The target is sirohydrochlorin ferrochelatase from Tepidimonas: MSTQNHPSAAAPAPTTPTAAAPEAPAEAAPAPAAPQDAPPTTRADAPAPPPLGLILFAHGARDPQWARPFEQVAQAVRAARPQWAVTLAFLEFMAPDLPSAGDYLSEVGCRQVVVLPLFLGVGGHVRHDLPRLLEALQQRHPQVHWSLAPPIGEDTRLVQALAAIALDWGERVPPYAPQL

Our starting antibody Fv, numbered sequentially along each chain: VH: DVQLQESGPSLVKPSQTLSLTCSVTGDDISLYGVSWIRKFPGNRLEYMGYVSILGNSDYNPSLKSRISITRDTSKNQYYLDLNSVTTEDTATYYCANHYSLYWGQGTLVTVSA VL: DIVLTQSPATLSVTPGNSVSLSCRASQSVSENLHWYQQKSHESPRLLIKFAPRRASGIPSRFSGSGSGTDFTLSINSVETEDFGMYFCQQVYVATRTFGGGTKLEIK

Modelled complex:
């Protein structure tokens, strides 16, 4: 049985995004900045637009439970900055995808959106595709300023945290000492 | 704006392979996954599967043995192949972006001898 | 697979009255549920995305609610153009599934 399989081009050249500096932490904020039901009917009384939209962009998997740690990160950011509009987005399988998350933040009135890739490392496809995704979002929402942060794995604070956890686990185990 | 257009034969004989093309304009195809959905004569919708922005496919388990969904990013095209069709595969076939915000107009495919 | 059960299968209503359509999922889909309208010989039209969010250009008489397993599409003051089929779809897992549909028809 002949099928029309068209292999996709692979192996795009890597790109280097321009990184924004991380922000200083804010004071503790009250709890929920949950996504809302449709707001009231009057436009004159609409809430002020969020000062920042933040997309936490992760790979995704077929199992939705894969997203649990990323949901915890989102919740912690919302607790610290309840005025920000914070959403997850996924590269594949899980909802929403990056364009849908971007559309949502534009619809709620964000004028500045940062995309933070929650990847320890990036392959060539992701490195090439992310700037193109932001270009498409810019074209669809020209009133919004879109920024792509460096992948979180390139942040020295994360590298140091991962090393500390690894050292802690290694030091819990007695060293191997063969008998002579 | 994103626009999707299905193309392919309107008549296929039983046991043959149904092959359809979805042409996408308005956005770079590498930015979006595309799904295939069909509507049977009784107005039932069936999600057939999709191909992701990375080119990875996921299929409805009921079709997995005979379906292939692929893409060609250089042509902004997505392809549906459904092997070994029967008259029960007669339906209107749609392509849509992965979260179904944009749909093609649909193409009726009749499977008959 | 996540099964979506829509009820009722058919709903008869006089124009101007309000209705609610139900969609029940076999497991939680959080807020990952869309609603579509489909009239004869047309492509499905997205009405509601991600549970309560009205899609662009959809009249305010349409509203969605629910999360987890139980979802409702409400139509206030049904108009004659609203008659047709209504489908829910979960977008929580990669293999998206549709409900069986509710036919909204004139009483």
């Amino acid at each position: 049985m002949s099928t029309q399989n068209h292999p996709s081009a692979a192996a795009p050249a890597p790109t280097t995004p321009t990184a924004a500096a991380p922000e200083a932490p804010a004071e503790a904020a009250p709890a929920p900045a949950a996504p809302q039901d449709a707001p009231p009917t009057t436009r004159a009384d609409a809430p002020a637009p969020p000062p920042l939209g933040l997309i936490l962009f992760a790979h995704g998997a077929r199992d939705p439970q894969w997203a649990r740690p990323f949901e915890q990160v989102a919740q912690a950011v919302r607790a610290a900055r309840p005025q920000w509009a914070v959403t997850l987005a996924f590269l594949e399988f899980m909802a929403p995808d990056l364009p849908s998350a971007g559309d949502y933040l534009s619809e709620v009135g964000c004028r500045q959106v940062v995309v933070l890739p929650l990847f320890l490392g990036v392959g060539g496809h992701v490195r090439h595709d992310l700037p193109r995704l932001l270009e498409a979002l810019q074209q669809r929402h020209p009133q919004v300023h879109w920024s792509l942060a460096p992948p979180i794995g390139e942040d020295t604070r994360l590298v140091q945290a991962l090393a500390a956890i690894a050292l802690d686990w290694g030091e819990r185990v007695p060293p191997y000492a063969p008998q002579l | 704006d994103v626009q999707l257009q299905e193309s392919g034969p309107s008549l296929v004989k039983p046991s043959q392979t149904l092959s359809l093309t979805c042409s996408v304009t308005g956005d770079d195809i590498s930015l979006y996954g595309v799904s295939w959905i069909r509507k049977f004569p009784g107005n039932r919708l069936e999600y057939m599967g999709y191909v992701s922005i990375l080119g990875n496919s996921d299929y409805n388990p009921s079709l997995k043995s005979r379906i292939s969904i692929t893409r060609d990013t250089s042509k902004n095209q997505y392809y549906l192949d459904l092997n070994s069709v029967t008259t029960e595969d007669t339906a209107t076939y749609y392509c849509a972006n992965h979260y179904s915000l944009y749909w093609g107009q649909g193409t009726l495919v009749t499977v008959s001898a | 697979d996540i099964v979506l059960t829509q009820s009722p299968a058919t709903l008869s209503v006089t124009p101007g009255n309000s209705v609610s359509l139900s969609c029940r999922a076999s497991q939680s889909v959080s807020e990952n549920l869309h609603w579509y309208q489909q009239k004869s010989h047309e492509s499905p039209r997205l009405l509601i995305k991600f549970a309560p969010r009205r899609a662009s250009g959809i009249p305010s008489r349409f509203s969605g609610s629910g999360s987890g397993t139980d979802f409702t599409l409400s139509i206030n003051s049904v108009e004659t153009e609203d008659f047709g089929m209504y489908f829910c779809q979960q977008v929580y897992v990669a293999t998206r599934t549709f409900g069986g549909g509710t036919k909204l028809e004139i009483k």

Every structure and change in binding here comes from prediction, not measurement.

## Mutant 1

When heavy L54F/light V91I is applied, contact with the target should weaken sharply. Heavy L54, in CDR-H2, nestles against target L91, E92 and H125, while light V91 only grazes target A95. The mutant has no reliable pose. Perhaps the ring crowds a site that suits leucine, but either swap could be responsible. We keep the start as the working design.

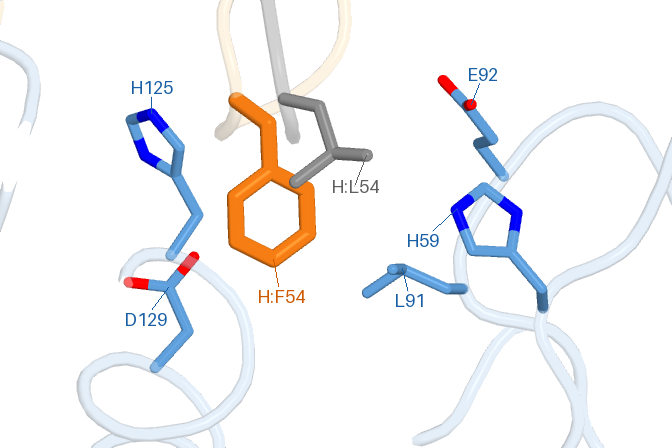
Heavy L54F overlaid on the earlier pose near target L91, E92 and H125, with the old side chain gray, the new orange and target residues blue. Throughout, dashed lines are the polar contacts of just the one model drawn; some don't hold up in repeat predictions, and the text doesn't count them.

## Mutant 2

Predicted affinity after light Y92V: reduced. This CDR-L3 tyrosine rests against target P64, a favorable pairing of rings. Valine, probably too short to reach, makes no lasting contact, and the binder docks differently. Tyrosine stays.

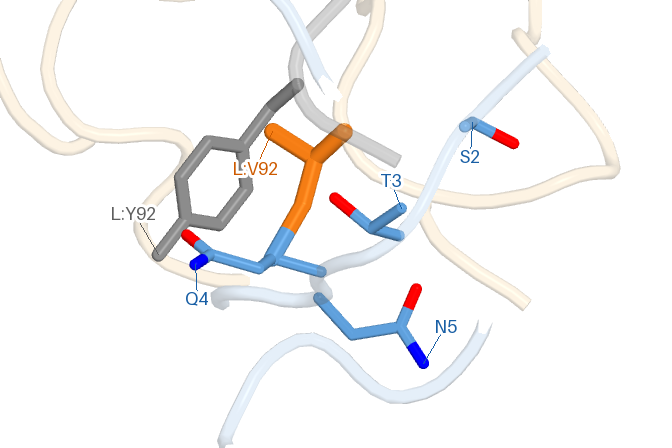
Light Y92V with target S2, T3, Q4 and N5, the old binder overlaid on the new pose.

## Mutant 3

With heavy Y32R/light V91L, the binder is predicted to hold about as firmly. In CDR-H1, arginine keeps the tyrosine's contact with target P99, adding a salt bridge to target D97 and a hydrogen bond to target S100. Light L91 still just brushes target A95. The new bonds bring no clear gain, and we leave both swaps behind.

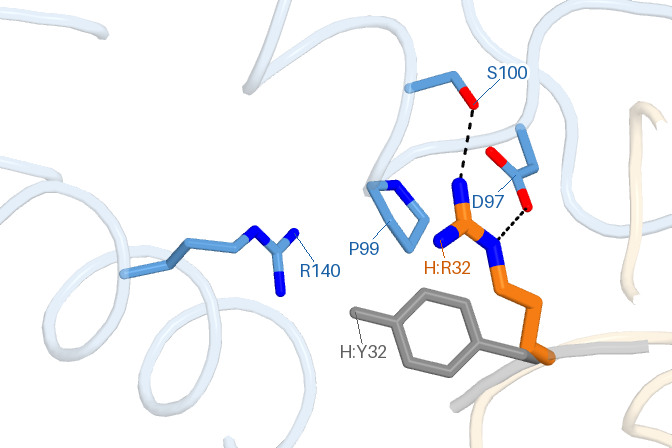
Heavy Y32R with target D97, P99, S100 and R140.

## Mutant 4

Under heavy Y99R/light A94P, we expect a much weaker grip. Heavy Y99, in CDR-H3, hydrogen-bonds to the backbone of target M94 and A95 and lies against target A95 and D97. Light A94 touches target F93. No convincing pose emerges. Burying a charge could be costly, as could constraining CDR-L3 with proline, so we drop both.

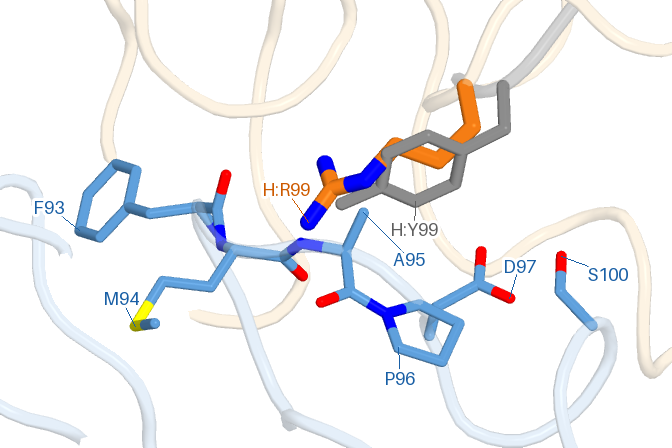
Heavy Y99R overlaid on the earlier pose, beside target F93 through D97 and S100.

## Mutant 5

Predicted affinity after heavy D28S/N56R: greatly reduced. Heavy D28 forms a salt bridge with target R132, and heavy N56 hydrogen-bonds to target E92. Arginine might seem a natural partner for that glutamate, but it is long, and target R62 is nearby. With no dependable pose to test that explanation, we discard the pair.

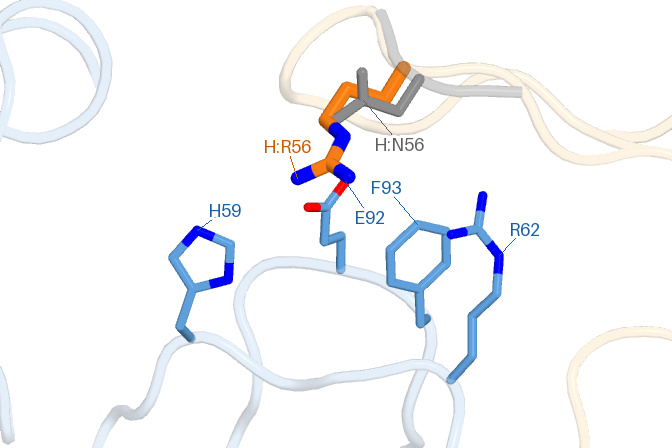
Heavy N56R overlaid on the earlier pose, among target H59, R62, E92 and F93.

## Mutant 6

With heavy D28S/L31N, the modelled hold is about as firm as before. Serine gives up the salt bridge to target R132. However, heavy N31 hydrogen-bonds to that arginine, which leucine only skimmed, and leans on target L133. The backbone of heavy S30 also bonds to target R132.

These gains may offset the loss, and they leave N56R the likelier problem in the previous mutant. The working design stands.

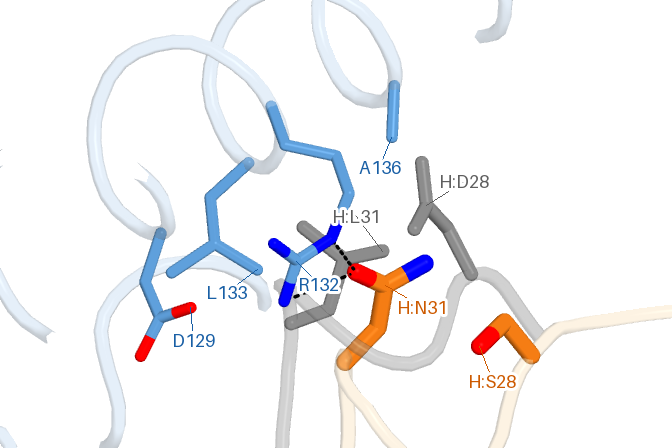
Heavy D28S/L31N with target D129, R132, L133 and A136.

## Mutant 7

When heavy L54Y/light R53I is applied, binding should weaken substantially. We replace the leucine against target L91, E92 and H125, along with a CDR-L2 arginine lying on target Y104. No trustworthy pose results, and we keep neither swap. Both aromatics at heavy 54 have now fared badly, suggesting limited room, though neither is tested alone.

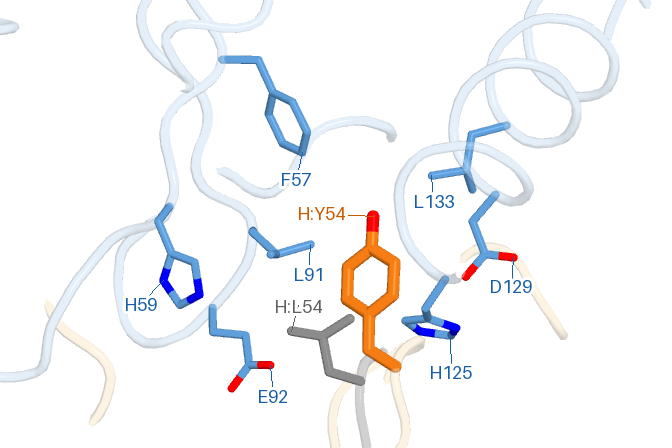
Heavy L54Y among target residues including L91, E92 and H125.

## Mutant 8

Predicted affinity after heavy D58K: far lower. This CDR-H2 aspartate forms a salt bridge with target R62 and touches target F93. Lysine would put a positive charge beside the arginine, and repulsion plausibly explains why the mutant finds no reliable pose. Aspartate stays.

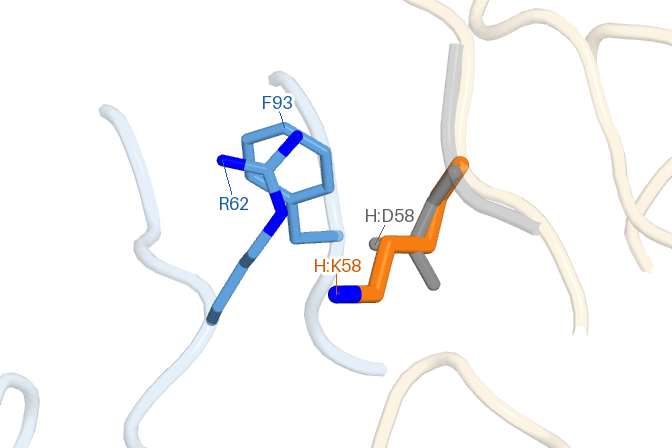
Heavy D58K overlaid on the earlier pose, beside target R62 and F93.

## Mutant 9

With heavy Y99M, the binder is predicted to hold more firmly. Methionine loses the tyrosine's backbone hydrogen bonds but still lies against target A95 and D97. As the pose shifts, heavy H98 hydrogen-bonds to target D97, light F50 meets target S100, and light R53 forms a salt bridge with target E107.

A flexible, uncharged side chain may let its neighbors settle better. This becomes the working design.

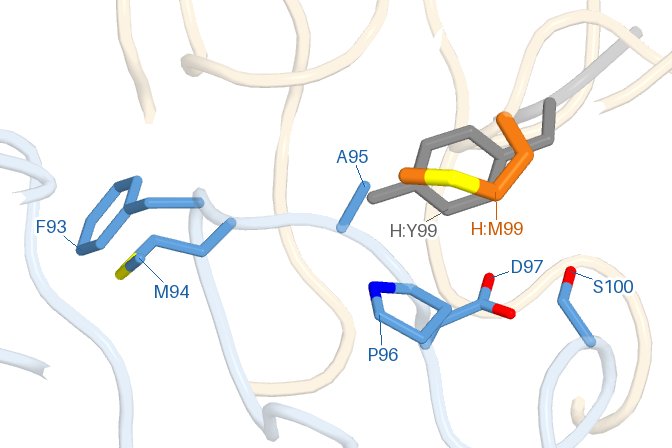
Heavy Y99M beside target F93 through D97 and S100.

## Mutant 10

When we add heavy H98W/light N32K, contact with the target should strengthen. Tryptophan trades the histidine's hydrogen bond to target D97 for packing against target F93 and D97. In CDR-L1, lysine keeps the asparagine's contact with target A95 and adds a hydrogen bond to its backbone. With the pose adjusted, heavy Y32 reaches target F90 and light F50 rests on target P96.

The broader ring and the longer hydrogen-bond donor could each help. We carry both forward.

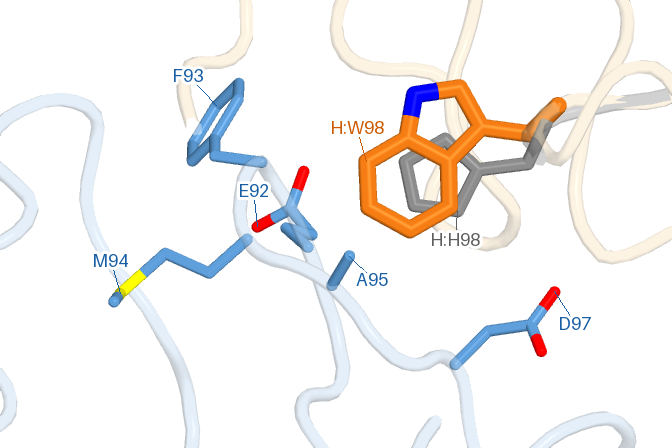
Heavy H98W beside target E92 through A95 and D97, the old binder overlaid on the new pose.

## Mutant 11

Predicted affinity after heavy S30R/light A94V: essentially unchanged. Heavy S30 hardly reaches target P99 and R140, and its replacement brings positive charge close to target R132. Light V94 keeps alanine's contact with target F93 and adds target R62. Repulsion and extra packing may cancel, though the pose also differs. Neither swap is kept.

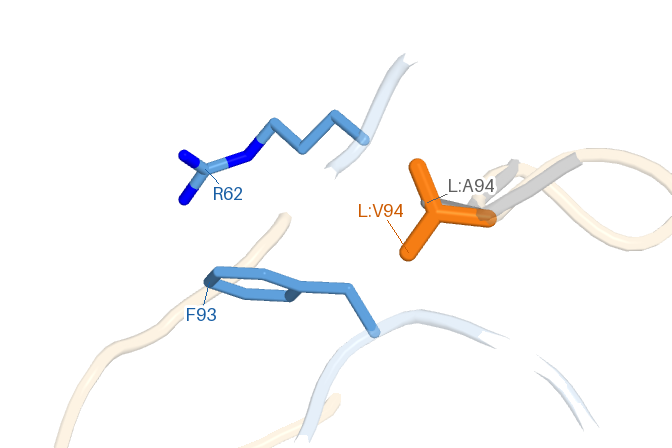
Light A94V with target R62 and F93, the old binder overlaid on the new pose.

## Mutant 12

With heavy S52P/L101F, the modelled hold is much looser. Proline still touches target E92 but cannot supply serine's hydrogen bond. Phenylalanine presses on target S100, which leucine only brushed.

CDR-H1 contacts change too. Heavy D28 and L31 engage target R132, and L31 also meets target L133, but heavy I29 leaves target L133 and heavy Y32 loses target F90. The missing bond or a distorted CDR-H2 may be responsible, though we cannot separate the swaps. We drop both.

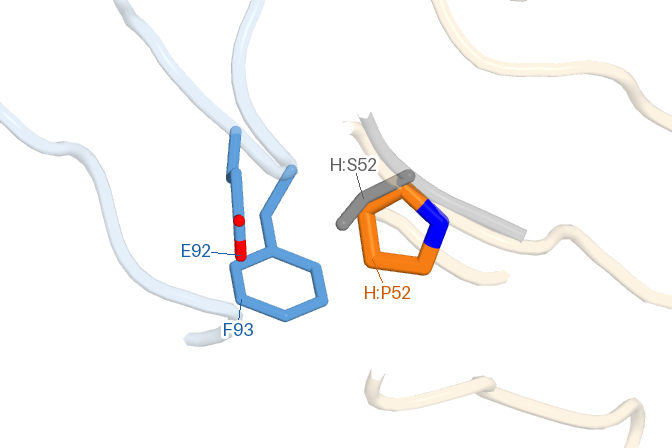
Heavy S52P with target E92 and F93, the old binder overlaid on the new pose.

## Mutant 13

When heavy L31N is applied alone, binding should stay about level. Leucine has no persistent contact in the working design, while asparagine again hydrogen-bonds to target R132 and touches target L133, in a different pose. The contacts don't explain the lack of benefit. We retain leucine.

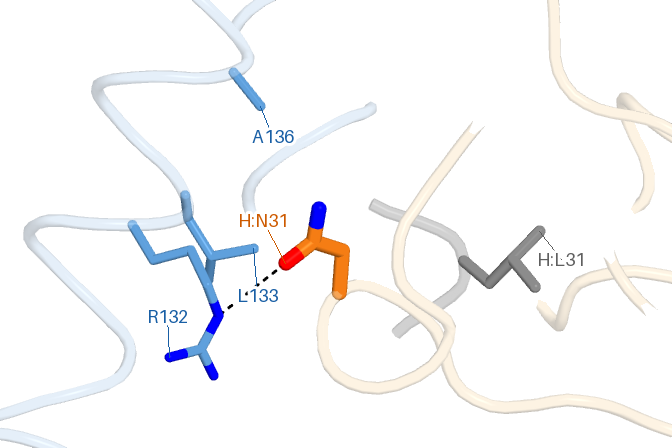
Heavy L31N with target R132, L133 and A136, the old binder overlaid on the new pose.

## Mutant 14

Predicted affinity after heavy N56S: much the same. The pose shifts, but serine preserves asparagine's hydrogen bond to target E92, so either small polar side chain seems adequate. We keep asparagine.

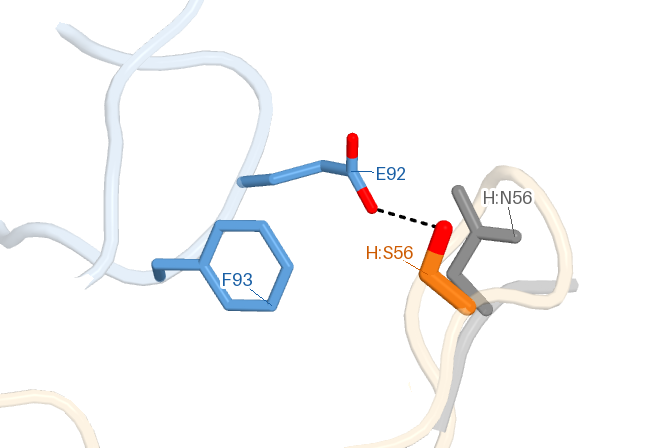
Heavy N56S with target E92 and F93.

## What this target wants

Our best design carries heavy H98W/Y99M and light N32K, and is predicted to bind far better than the start: VH: DVQLQESGPSLVKPSQTLSLTCSVTGDDISLYGVSWIRKFPGNRLEYMGYVSILGNSDYNPSLKSRISITRDTSKNQYYLDLNSVTTEDTATYYCANWMSLYWGQGTLVTVSA VL: DIVLTQSPATLSVTPGNSVSLSCRASQSVSEKLHWYQQKSHESPRLLIKFAPRRASGIPSRFSGSGSGTDFTLSINSVETEDFGMYFCQQVYVATRTFGGGTKLEIK

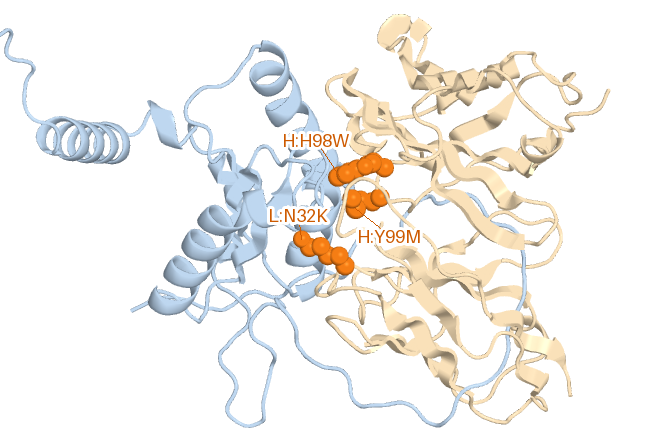
The final complex, with the target pale blue, the binder pale orange and the changed side chains as orange spheres.

The predictions favor a binder that covers the target's loop from L91 to D97. Aromatic heavy Y50 and W98 lie against target F93. Flexible heavy M99, light F50 and light K32 surround target A95, with the lysine bonding to its backbone. Heavy Y32 spreads across target F90, P99 and their neighbors.

In CDR-H2, the predictions favor an acid at heavy 58 facing target R62, small hydrogen-bond donors at heavy 52 and 56 for target E92, and leucine at heavy 54. On the light chain, keep the Y92 ring against target P64, and R53 beside target Y104 and E107.

They argue against a positive charge at heavy 58 and against shrinking light 92 to valine. Since the evidence comes from paired swaps, we can be less sure about avoiding aromatics at heavy 54, arginine at heavy 56 or 99, and proline at heavy 52 or light 94. Extra polar contacts from CDR-H1 bring no clear predicted gain.